The target is a toll/interleukin-1 receptor domain-containing protein from Verrucomicrobium spinosum.

Target sequence: MPSPEPLRLFISYAQRDIRHLDVFKQNLKVMQMNGLIKTGSEWDQDIRRELDDADIIVFMVSTNFLASDYIRGVEMARAIQRKEASEAELVTLLLEPDCGWKDPHQLKLRGTDQTITCNLKKYQAIHPRNRKAARWPTTANAFNHVEPALTKLRETILARRPVGEFLPRHRPTG

Starting nanobody (VHH), numbered sequentially along the chain: QVQLVESGGGLVQAEGSLRLSCLVSGDTSDYPSAGWYRQAPGKQREFVARITSSGRKIYADSVRGRFTISKDNSKKTLYLQMGSLQPEDTAVYYCRLLLPIVYWGQGTQVTVSS

Predicted complex (target, then binder):
């Protein structure tokens, strides 16, 4: 059985949370070295292509994340579309569990006049190891409990499950 | 106003080949993600192959090495070259396009006889 290609992980984060991103990436190093995942470029002009190619999308959710017009207008809306269309898996890391992430959020679908109302509690969310922490710590091993969740998502993707719960927007025949 | 029209299905003997086409028409300037799914009688619709905007090709394990997805942007056509067909590949094959919303074609029947 040939080794599968590494799954592409896209991480959406607010610039002010870069310390959390750096620690998270270090905690992923073993998975990357074993060829299980790979991460794309940091945010730059190629971010959209990496978001469209990702197998797993990680939101690093904080007050800063939710307040960013760029994240909402570019990354969240497209990521939600891809998750709802079963093209990618989505997981949320709650950098600040009390930041209002459960509230409805209005997202504009790129290239349309449509907006959608999104509630992130519909998707898998991971808390800091200490569930009462106001903020995810940035200690060296702070994200190690995320690895098993990513491994399970990878196994799910590789199993090629039937698309049993997608919701087509148009009628299949005229 | 996007429409997807599949063609190329039919009856074929085991170990045979078919090429499915999906013509994309309507008001779209690009389609960053396009793919093929299939549904056998009494089974759930399952993923077959997908091609991303960057050209990355992703296959279900059951078809890897036998099927090839491709697209021709100038003709607005998505293809699925199916080789080494087996009876288990018998299904209705659907083209899917992910834009701001999901579009499906009507499906084309592929029947593989032993």
């Amino acid at each position: 059985m040939p080794s599968p290609e590494p799954l592409r992980l896209f991480i959406s984060y607010a610039q002010r949370d870069i310390r959390h991103l750096d620690v998270f990436k270090q905690n992923l190093k073993v998975m990357q070295m074993n060829g299980l995942i790979k991460t794309g470029s940091e945010w730059d002009q190629d971010i959209r292509r990496e978001l469209d190619d990702a197998d797993i999308i990680v939101f690093m959710v904080s007050t800063n994340f939710l307040a960013s017009d760029y994240i909402r207008g570019v990354e969240m809306a497209r990521a939600i579309q891809r998750k709802e269309a079963s093209e990618a898996e989505l997981v949320t890391l709650l950098l600040e569990p009390d930041c209002g992430w459960k509230d409805p959020h209005q997202l504009k679908l790129r290239g349309t006049d449509q907006t959608i109302t999104c509630n992130l509690k519909k998707y898998q969310a991971i808390h800091p190891r200490n569930r009462k922490a106001a903020r995810w710590p940035t200690t060296a091993n702070a994200f190690n409990h995320v690895e098993p969740a990513l491994t399970k998502l990878r196994e799910t993707i590789l199993a090629r499950r039937p698309v049993g719960e997608f919701l087509p927007r148009h009628r299949p025949t005229g | 106003q996007v429409q997807l029209v599949e063609s190329g299905g039919g009856l074929v003997q085991a170990e045979g080949s078919l090429r499915l086409s999906c013509l994309v028409s309507g008001d779209t300037s690009d389609y960053p993600s396009a793919g093929w799914y299939r549904q056998a009688p009494g089974k759930q619709r399952e993923f077959v192959a997908r091609i991303t905007s960057s050209g990355r090709k992703i296959y279900a394990d059951s078809v890897r090495g036998r099927f090839t997805i491709s697209k021709d942007n100038s003709k607005k056509t998505l293809y699925l070259q199916m080789g080494s067909l087996q009876p288990e590949d018998t299904a209705v094959y659907y083209c899917r396009l992910l834009l701001p919303i999901v579009y499906w074609g009507q499906g084309t029947q592929v029947t593989v006889s032993s």

Every structure and outcome described here is a computed prediction, and none has been tested in the laboratory.

## Candidate 1: S53Y + R96K + Y103F

Combining S53Y in CDR2 with R96K and Y103F in CDR3 gives a poorer predicted binder than the starting sequence. Neither version can be placed reliably on the target, so contacts cannot explain the difference. The starting sequence remains the working design, the best so far and the basis for the next candidate.

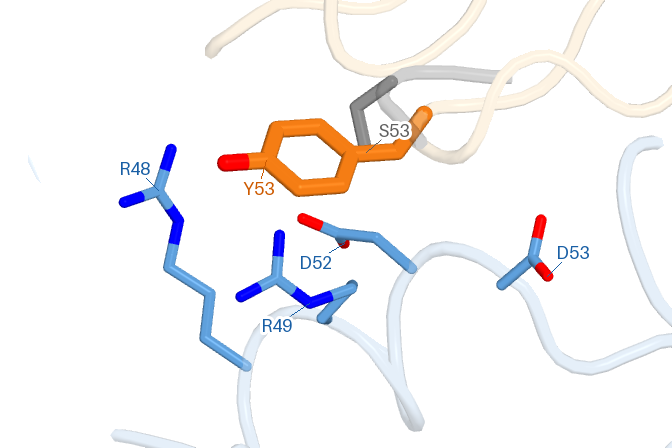
S53Y near target Arg48, Arg49, Asp52 and Asp53, with the old side chain in gray, the new one in orange and target residues in blue. Dashes in these pictures mark polar contacts in a single prediction; the text counts only contacts that most of the models share.

## Candidate 2: Y103N

Y103N ranks lower than the working design. It replaces an aromatic ring in CDR3 with a small amide, but the binding position is still uncertain and offers no explanation. Tyr103 stays.

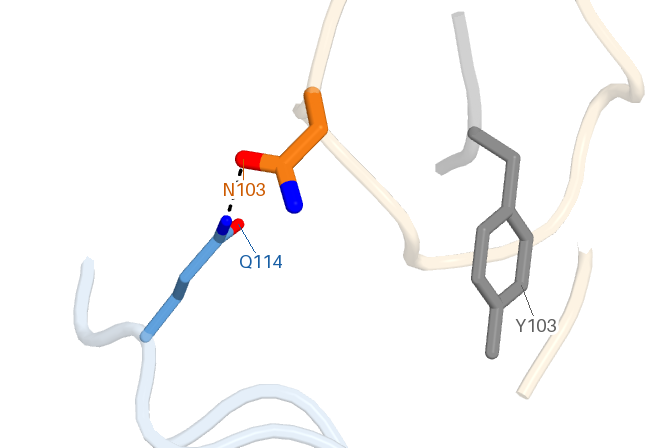
Y103N and target Gln114, with the old binder overlaid on the new pose.

## Candidate 3: I58V

Predicted affinity decreases with I58V, which shortens a CDR2 side chain by one carbon. With no dependable model of the complex, the cause is unknown, and Ile58 is kept.

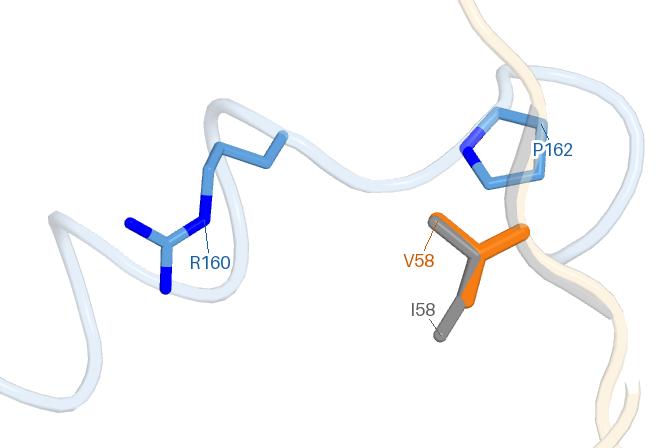
I58V and target Arg160 and Pro162, with the old binder overlaid on the new pose.

## Candidate 4: R50S + R56E + L99P

R50S + R56E + L99P also ranks lower. The substitutions remove two positive charges from CDR2, add a negative one and constrain the CDR3 backbone with proline. The placement remains unresolved, their effects cannot be separated, and none is adopted.

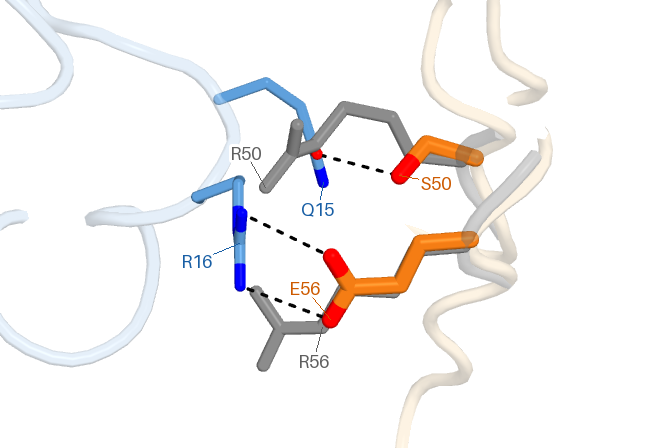
R56E and R50S with target Gln15 and Arg16, the old binder overlaid on the new pose.

## Candidate 5: R56Y

The R56Y candidate is a poorer predicted binder. Exchanging this CDR2 arginine for a neutral aromatic residue again yields no trustworthy interface to interpret, and the working design is unchanged.

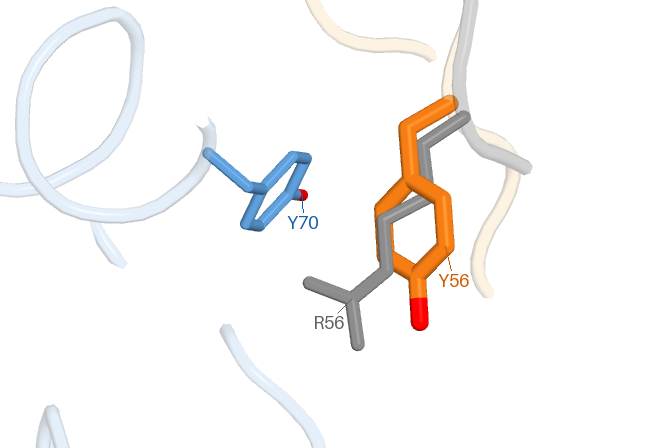
R56Y and target Tyr70, with the old binder overlaid on the new pose.

## Candidate 6: S53R

With S53R, predicted affinity increases. The nanobody now takes up a defined position, in which its Arg53 lies against Arg49 and Asp52 on a target helix and forms a salt bridge with Asp52. A long, positive side chain suits an exposed carboxylate, and this pairing may help locate CDR2. The candidate becomes the working design.

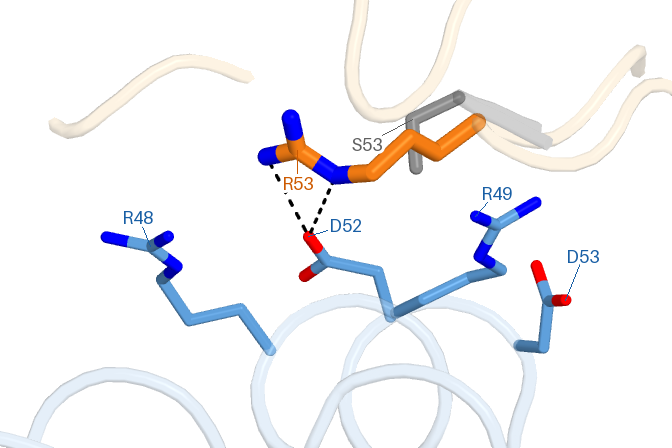
S53R beside target Arg48, Arg49, Asp52 and Asp53.

## Candidate 7: P32M

P32M, in CDR1, gives a better predicted binder and is carried forward. Pro32 only grazes target Asp52 and Arg78, whereas Met32 rests against both and reaches Arg82. Although these target residues are charged, their side chains contain nonpolar carbons against which a flexible methionine can fit.

The nanobody also shifts. Its Asp30 gains a salt bridge with target Arg78, and its Thr52 meets target Asp53. In exchange, binder Arg50 loses a salt bridge with target Glu87, while binder Arg53 gives up its salt bridge with Asp52 and its contact with Arg49, ending up near the like charge of Arg78. The improved CDR1 fit apparently outweighs these costs.

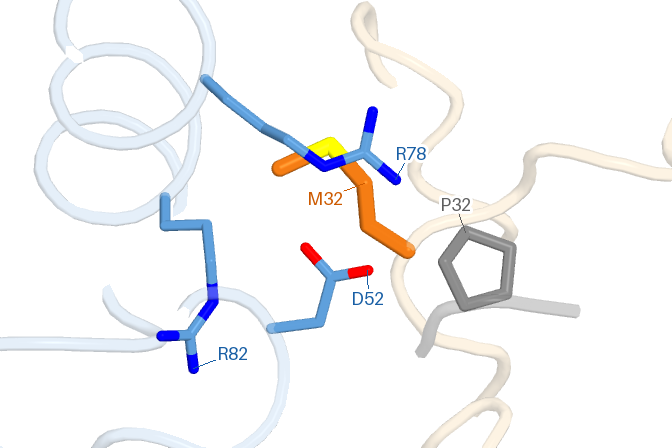
P32M among target Asp52, Arg78 and Arg82.

## Candidate 8: R56K

R56K ranks lower, although it preserves the charge. Binder Arg56 forms a salt bridge with target Asp55, hydrogen bonds to the backbone of Asp53 and lies against Arg8 despite their shared positive charge. Lysine keeps all of these interactions and also rests against Asp53, so the local contacts do not explain the result. The pose moves, however, and binder Pro100 loses contact with target Leu109, which may contribute. Arg56 is retained.

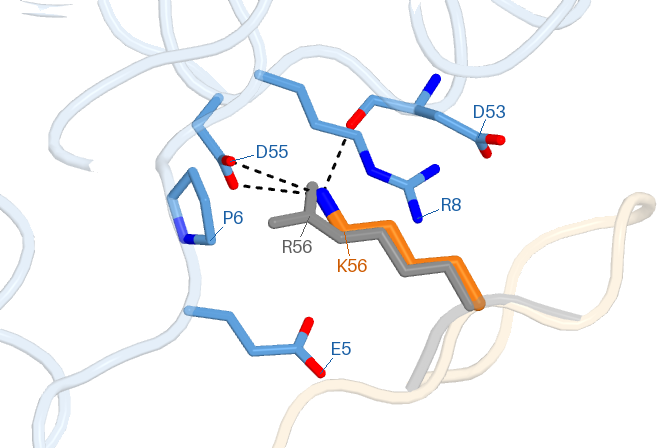
R56K near target Arg8, Asp53 and Asp55.

## Candidate 9: Y31V + R53S + I101V

Predicted affinity increases with Y31V + R53S + I101V, which has one substitution in each CDR. The restored Ser53 hydrogen bonds to target Asp52, and the positive charge next to target Arg78 is gone. In CDR1, Val31 gives up the tyrosine's marginal contacts with Asp52 and Arg78. In CDR3, Ile101 brushes target Gln81, Leu109 and Gln114, while Val101 brushes only Gln81.

Trading repulsion for a hydrogen bond is a plausible source of the gain, though no substitution can be credited separately. The best residue at a position may depend on its neighbors, since Arg53 had already lost its salt bridge when Met32 arrived. All three substitutions enter the working design.

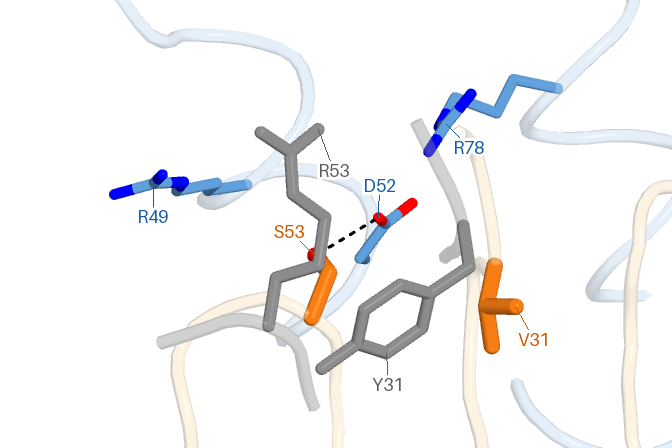
R53S and Y31V with target Arg49, Asp52 and Arg78.

## Candidate 10: A34I + S54G + L99A

A34I + S54G + L99A ranks higher and becomes the working design. Position 34 in CDR1 and position 99 in CDR3 make no consistent contact with the target before or after. In CDR2, Ser54 lies against target Arg49 and hydrogen bonds to Asp53, whereas Gly54 touches them only lightly.

The substituted residues thus lose contact overall, but the pose shifts and binder Arg50 regains its salt bridge with target Glu87. The benefit may come indirectly from a change in loop shape, and which substitution is responsible is unknown.

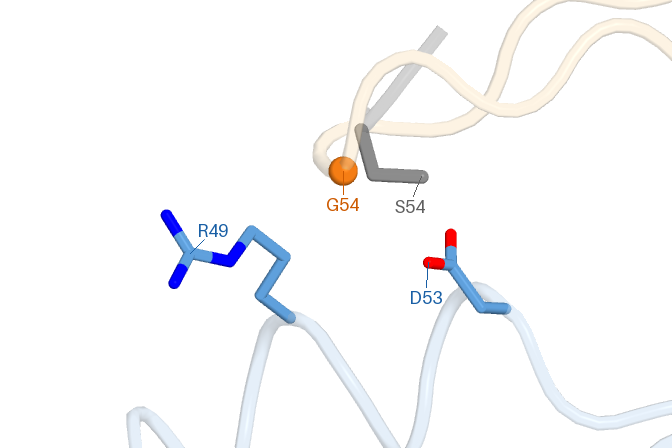
S54G beside target Arg49 and Asp53.

## Candidate 11: R56T

R56T is a poorer predicted binder. Threonine still hydrogen bonds to target Asp53, but it is short and neutral, and the salt bridge with Asp55 and the contact with Arg8 disappear. Removing the like charge beside Arg8 apparently does not compensate. The working design keeps Arg56.

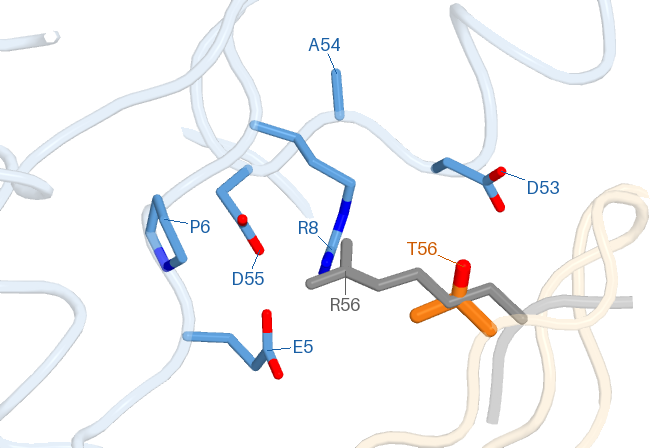
R56T near target Arg8, Asp53 and Asp55.

## Candidate 12: S53V

Predicted affinity decreases sharply with S53V. Valine lies against target Asp52 as serine does, but has no hydroxyl with which to hydrogen bond to it. The nanobody shifts, breaking the salt bridge between its Arg50 and target Glu87 and separating its Thr52 from target Asp52 and its Pro100 from target Thr112. A branched, nonpolar group beside the carboxylate seems to disturb the wider interface, so Ser53 stays.

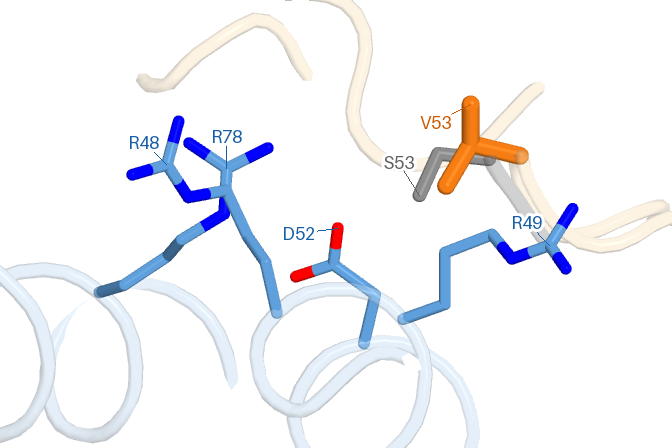
S53V among target Arg48, Arg49, Asp52 and Arg78.

## Candidate 13: D30E + L98W + V102F

D30E + L98W + V102F ranks far lower and is discarded. In the working design, Asp30 pairs with target Arg78, Leu98 nestles against target Arg82, Ala85 and Glu87, and Val102 just reaches Ala85. With all three side chains enlarged, the nanobody can no longer be placed reliably. Crowding by the aromatic rings in CDR3 is one possible cause, but the longer acid in CDR1 could also matter.

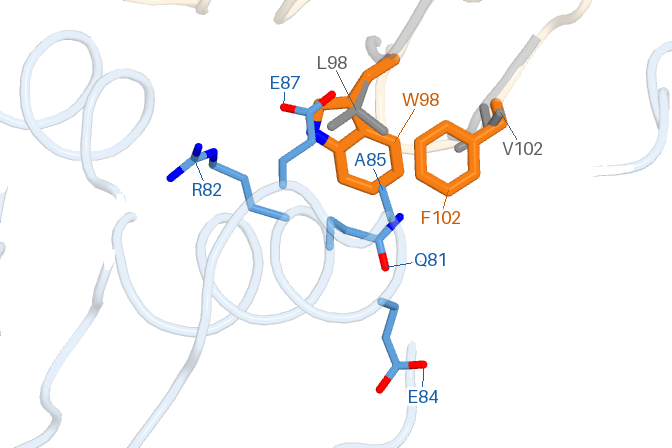
L98W and V102F near target Arg82, Ala85 and Glu87, with the variant overlaid on the earlier design's pose.

## Candidate 14: S29R

S29R leaves predicted affinity essentially unchanged. Ser29 in CDR1 has no lasting contact with the target, and arginine only skims target Gly111. The position appears to lie at the rim of the interface, where the added charge finds no partner. The substitution is not adopted.

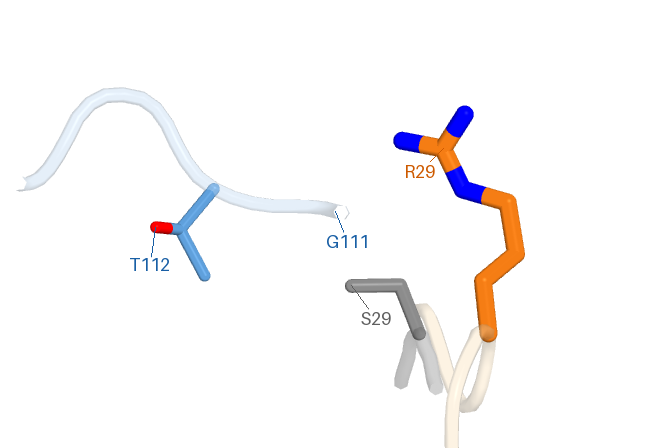
S29R near target Gly111 and Thr112.

## Candidate 15: S53N + Y59M + R96L

S53N + Y59M + R96L is a much poorer predicted binder. Asn53 preserves serine's hydrogen bond and close contact with target Asp52. Met59, however, loses the backbone hydrogen bond that Tyr59 in CDR2 makes with target Arg160. Leu96 loses both the salt bridge from Arg96 to target Glu87 and its hydrogen bond to the Ala85 backbone.

As the pose shifts, binder Val31 gains a backbone hydrogen bond to target Arg78, but binder Thr52 and Pro100 part from target Asp52 and Thr112, respectively. The lost polar interactions at positions 59 and 96 are likely contributors, though neither is tested alone. The working design stands.

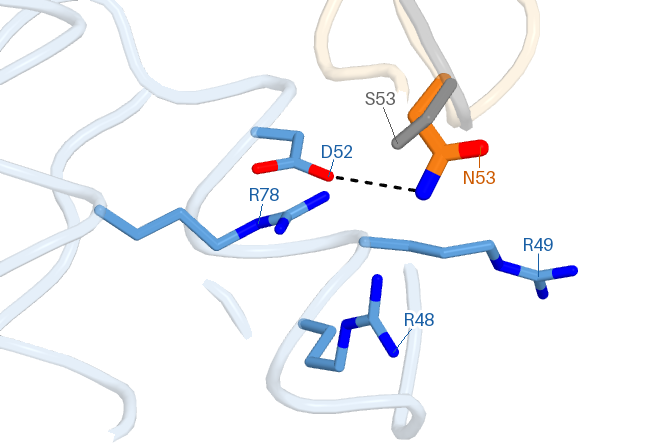
S53N among target Arg48, Arg49, Asp52 and Arg78.

## Candidate 16: M32E

With M32E, predicted affinity decreases steeply. Glutamate might seem a good partner for target Arg78 and Arg82, but Met32 also lies against the negative Asp52, and the candidate has no well-defined binding position. The site probably favors a neutral side chain that fits between these charges over one that must shed water and approach another carboxylate. Met32 is kept.

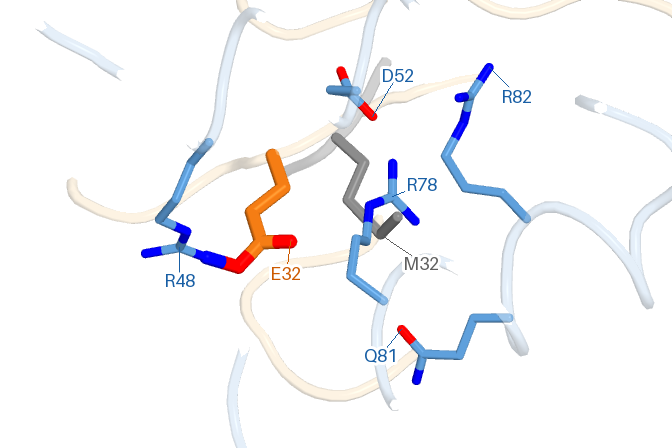
M32E among target Asp52, Arg78 and Arg82.

## Candidate 17: G54E

G54E ranks far lower. Gly54 sits in light contact with target Arg49 and Asp53, and with glutamate in its place the modelled complex becomes unreliable. The new side chain may be too large, may repel target Asp53, or may restrict a backbone shape that glycine allows. Gly54 remains.

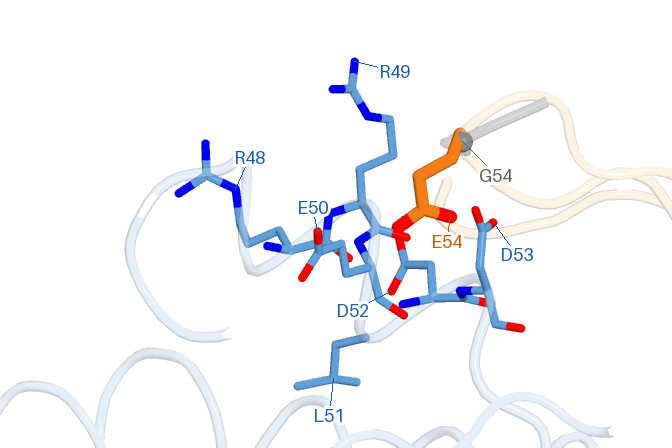
G54E near target Arg49, Asp52 and Asp53, with the variant overlaid on the earlier design's pose.

## Candidate 18: R56Q

R56Q gives a much poorer predicted binder, with no dependable placement on the target, and is set aside. Glutamine can donate hydrogen bonds but cannot reproduce the salt bridge from Arg56 to target Asp55. Charge alone is an incomplete explanation, since lysine also ranks lower and the contacts do not show why neutral threonine costs less than glutamine. Arginine's combination of reach, charge and a flat hydrogen-bonding group may be what suits this site.

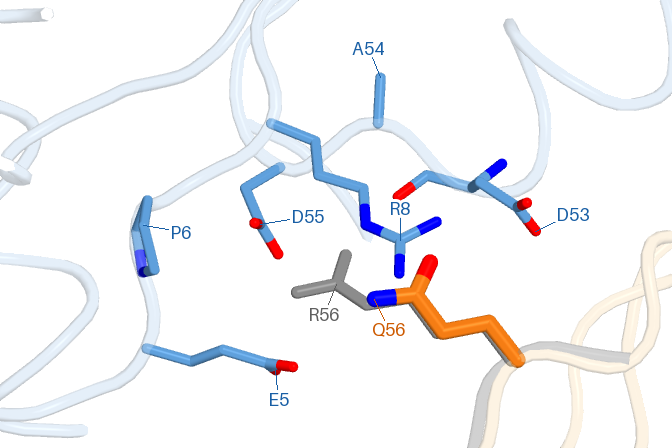
R56Q near target Arg8, Asp53 and Asp55, with the variant overlaid on the earlier design's pose.

## The final design

The best design overall is candidate 10, which carries Y31V + P32M + A34I + S54G + L99A + I101V, with position 53 back to its original serine. It ranks far higher than the starting nanobody, and its interface is predicted with confidence.

Final sequence: QVQLVESGGGLVQAEGSLRLSCLVSGDTSDVMSIGWYRQAPGKQREFVARITSGGRKIYADSVRGRFTISKDNSKKTLYLQMGSLQPEDTAVYYCRLLAPVVYWGQGTQVTVSS

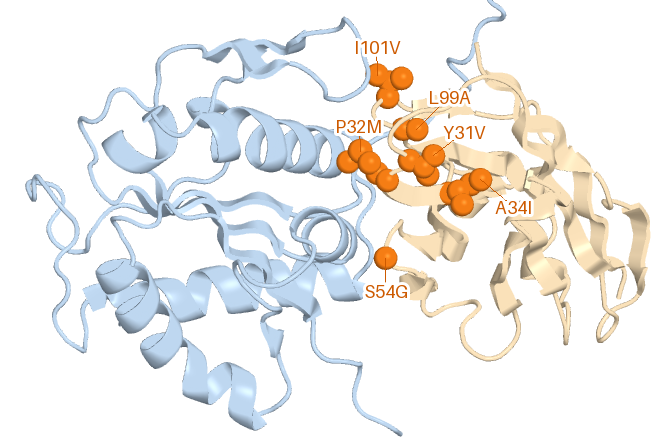
The whole final complex, with the target in pale blue, the binder in pale orange and side chains that differ from the start as orange spheres.

## What the predictions favor

Against this highly charged surface, the predictions favor specific polar pairings around a few well-fitted nonpolar residues. In CDR1, position 32 suits a flexible, neutral methionine lying against target Asp52, Arg78 and Arg82, while the acid of binder Asp30 pairs with Arg78.

In CDR2, the hydroxyls of binder Thr52 and Ser53 suit target Asp53 and Asp52, respectively. Gly54 keeps the adjacent position small, and arginine is preferred to every alternative tried at position 56, where it reaches target Asp55. The backbone of binder Tyr59 hydrogen bonds to target Arg160.

Target Glu87 receives salt bridges from binder Arg50 and Arg96 and a hydrogen bond from binder Ser33. Nearby in CDR3, Leu98 covers target Arg82, Ala85 and Glu87, while Pro100 rests on target Leu109 and Thr112 and hydrogen bonds through its backbone to Gln81.

The predictions disfavor glutamate at binder positions 32 and 54, nonpolar valine at 53 and replacement of Arg56, even by lysine. With less certainty, because the substitutions come in groups, they also argue against aromatic bulk at 98 and 102 and against giving up Tyr59 and Arg96.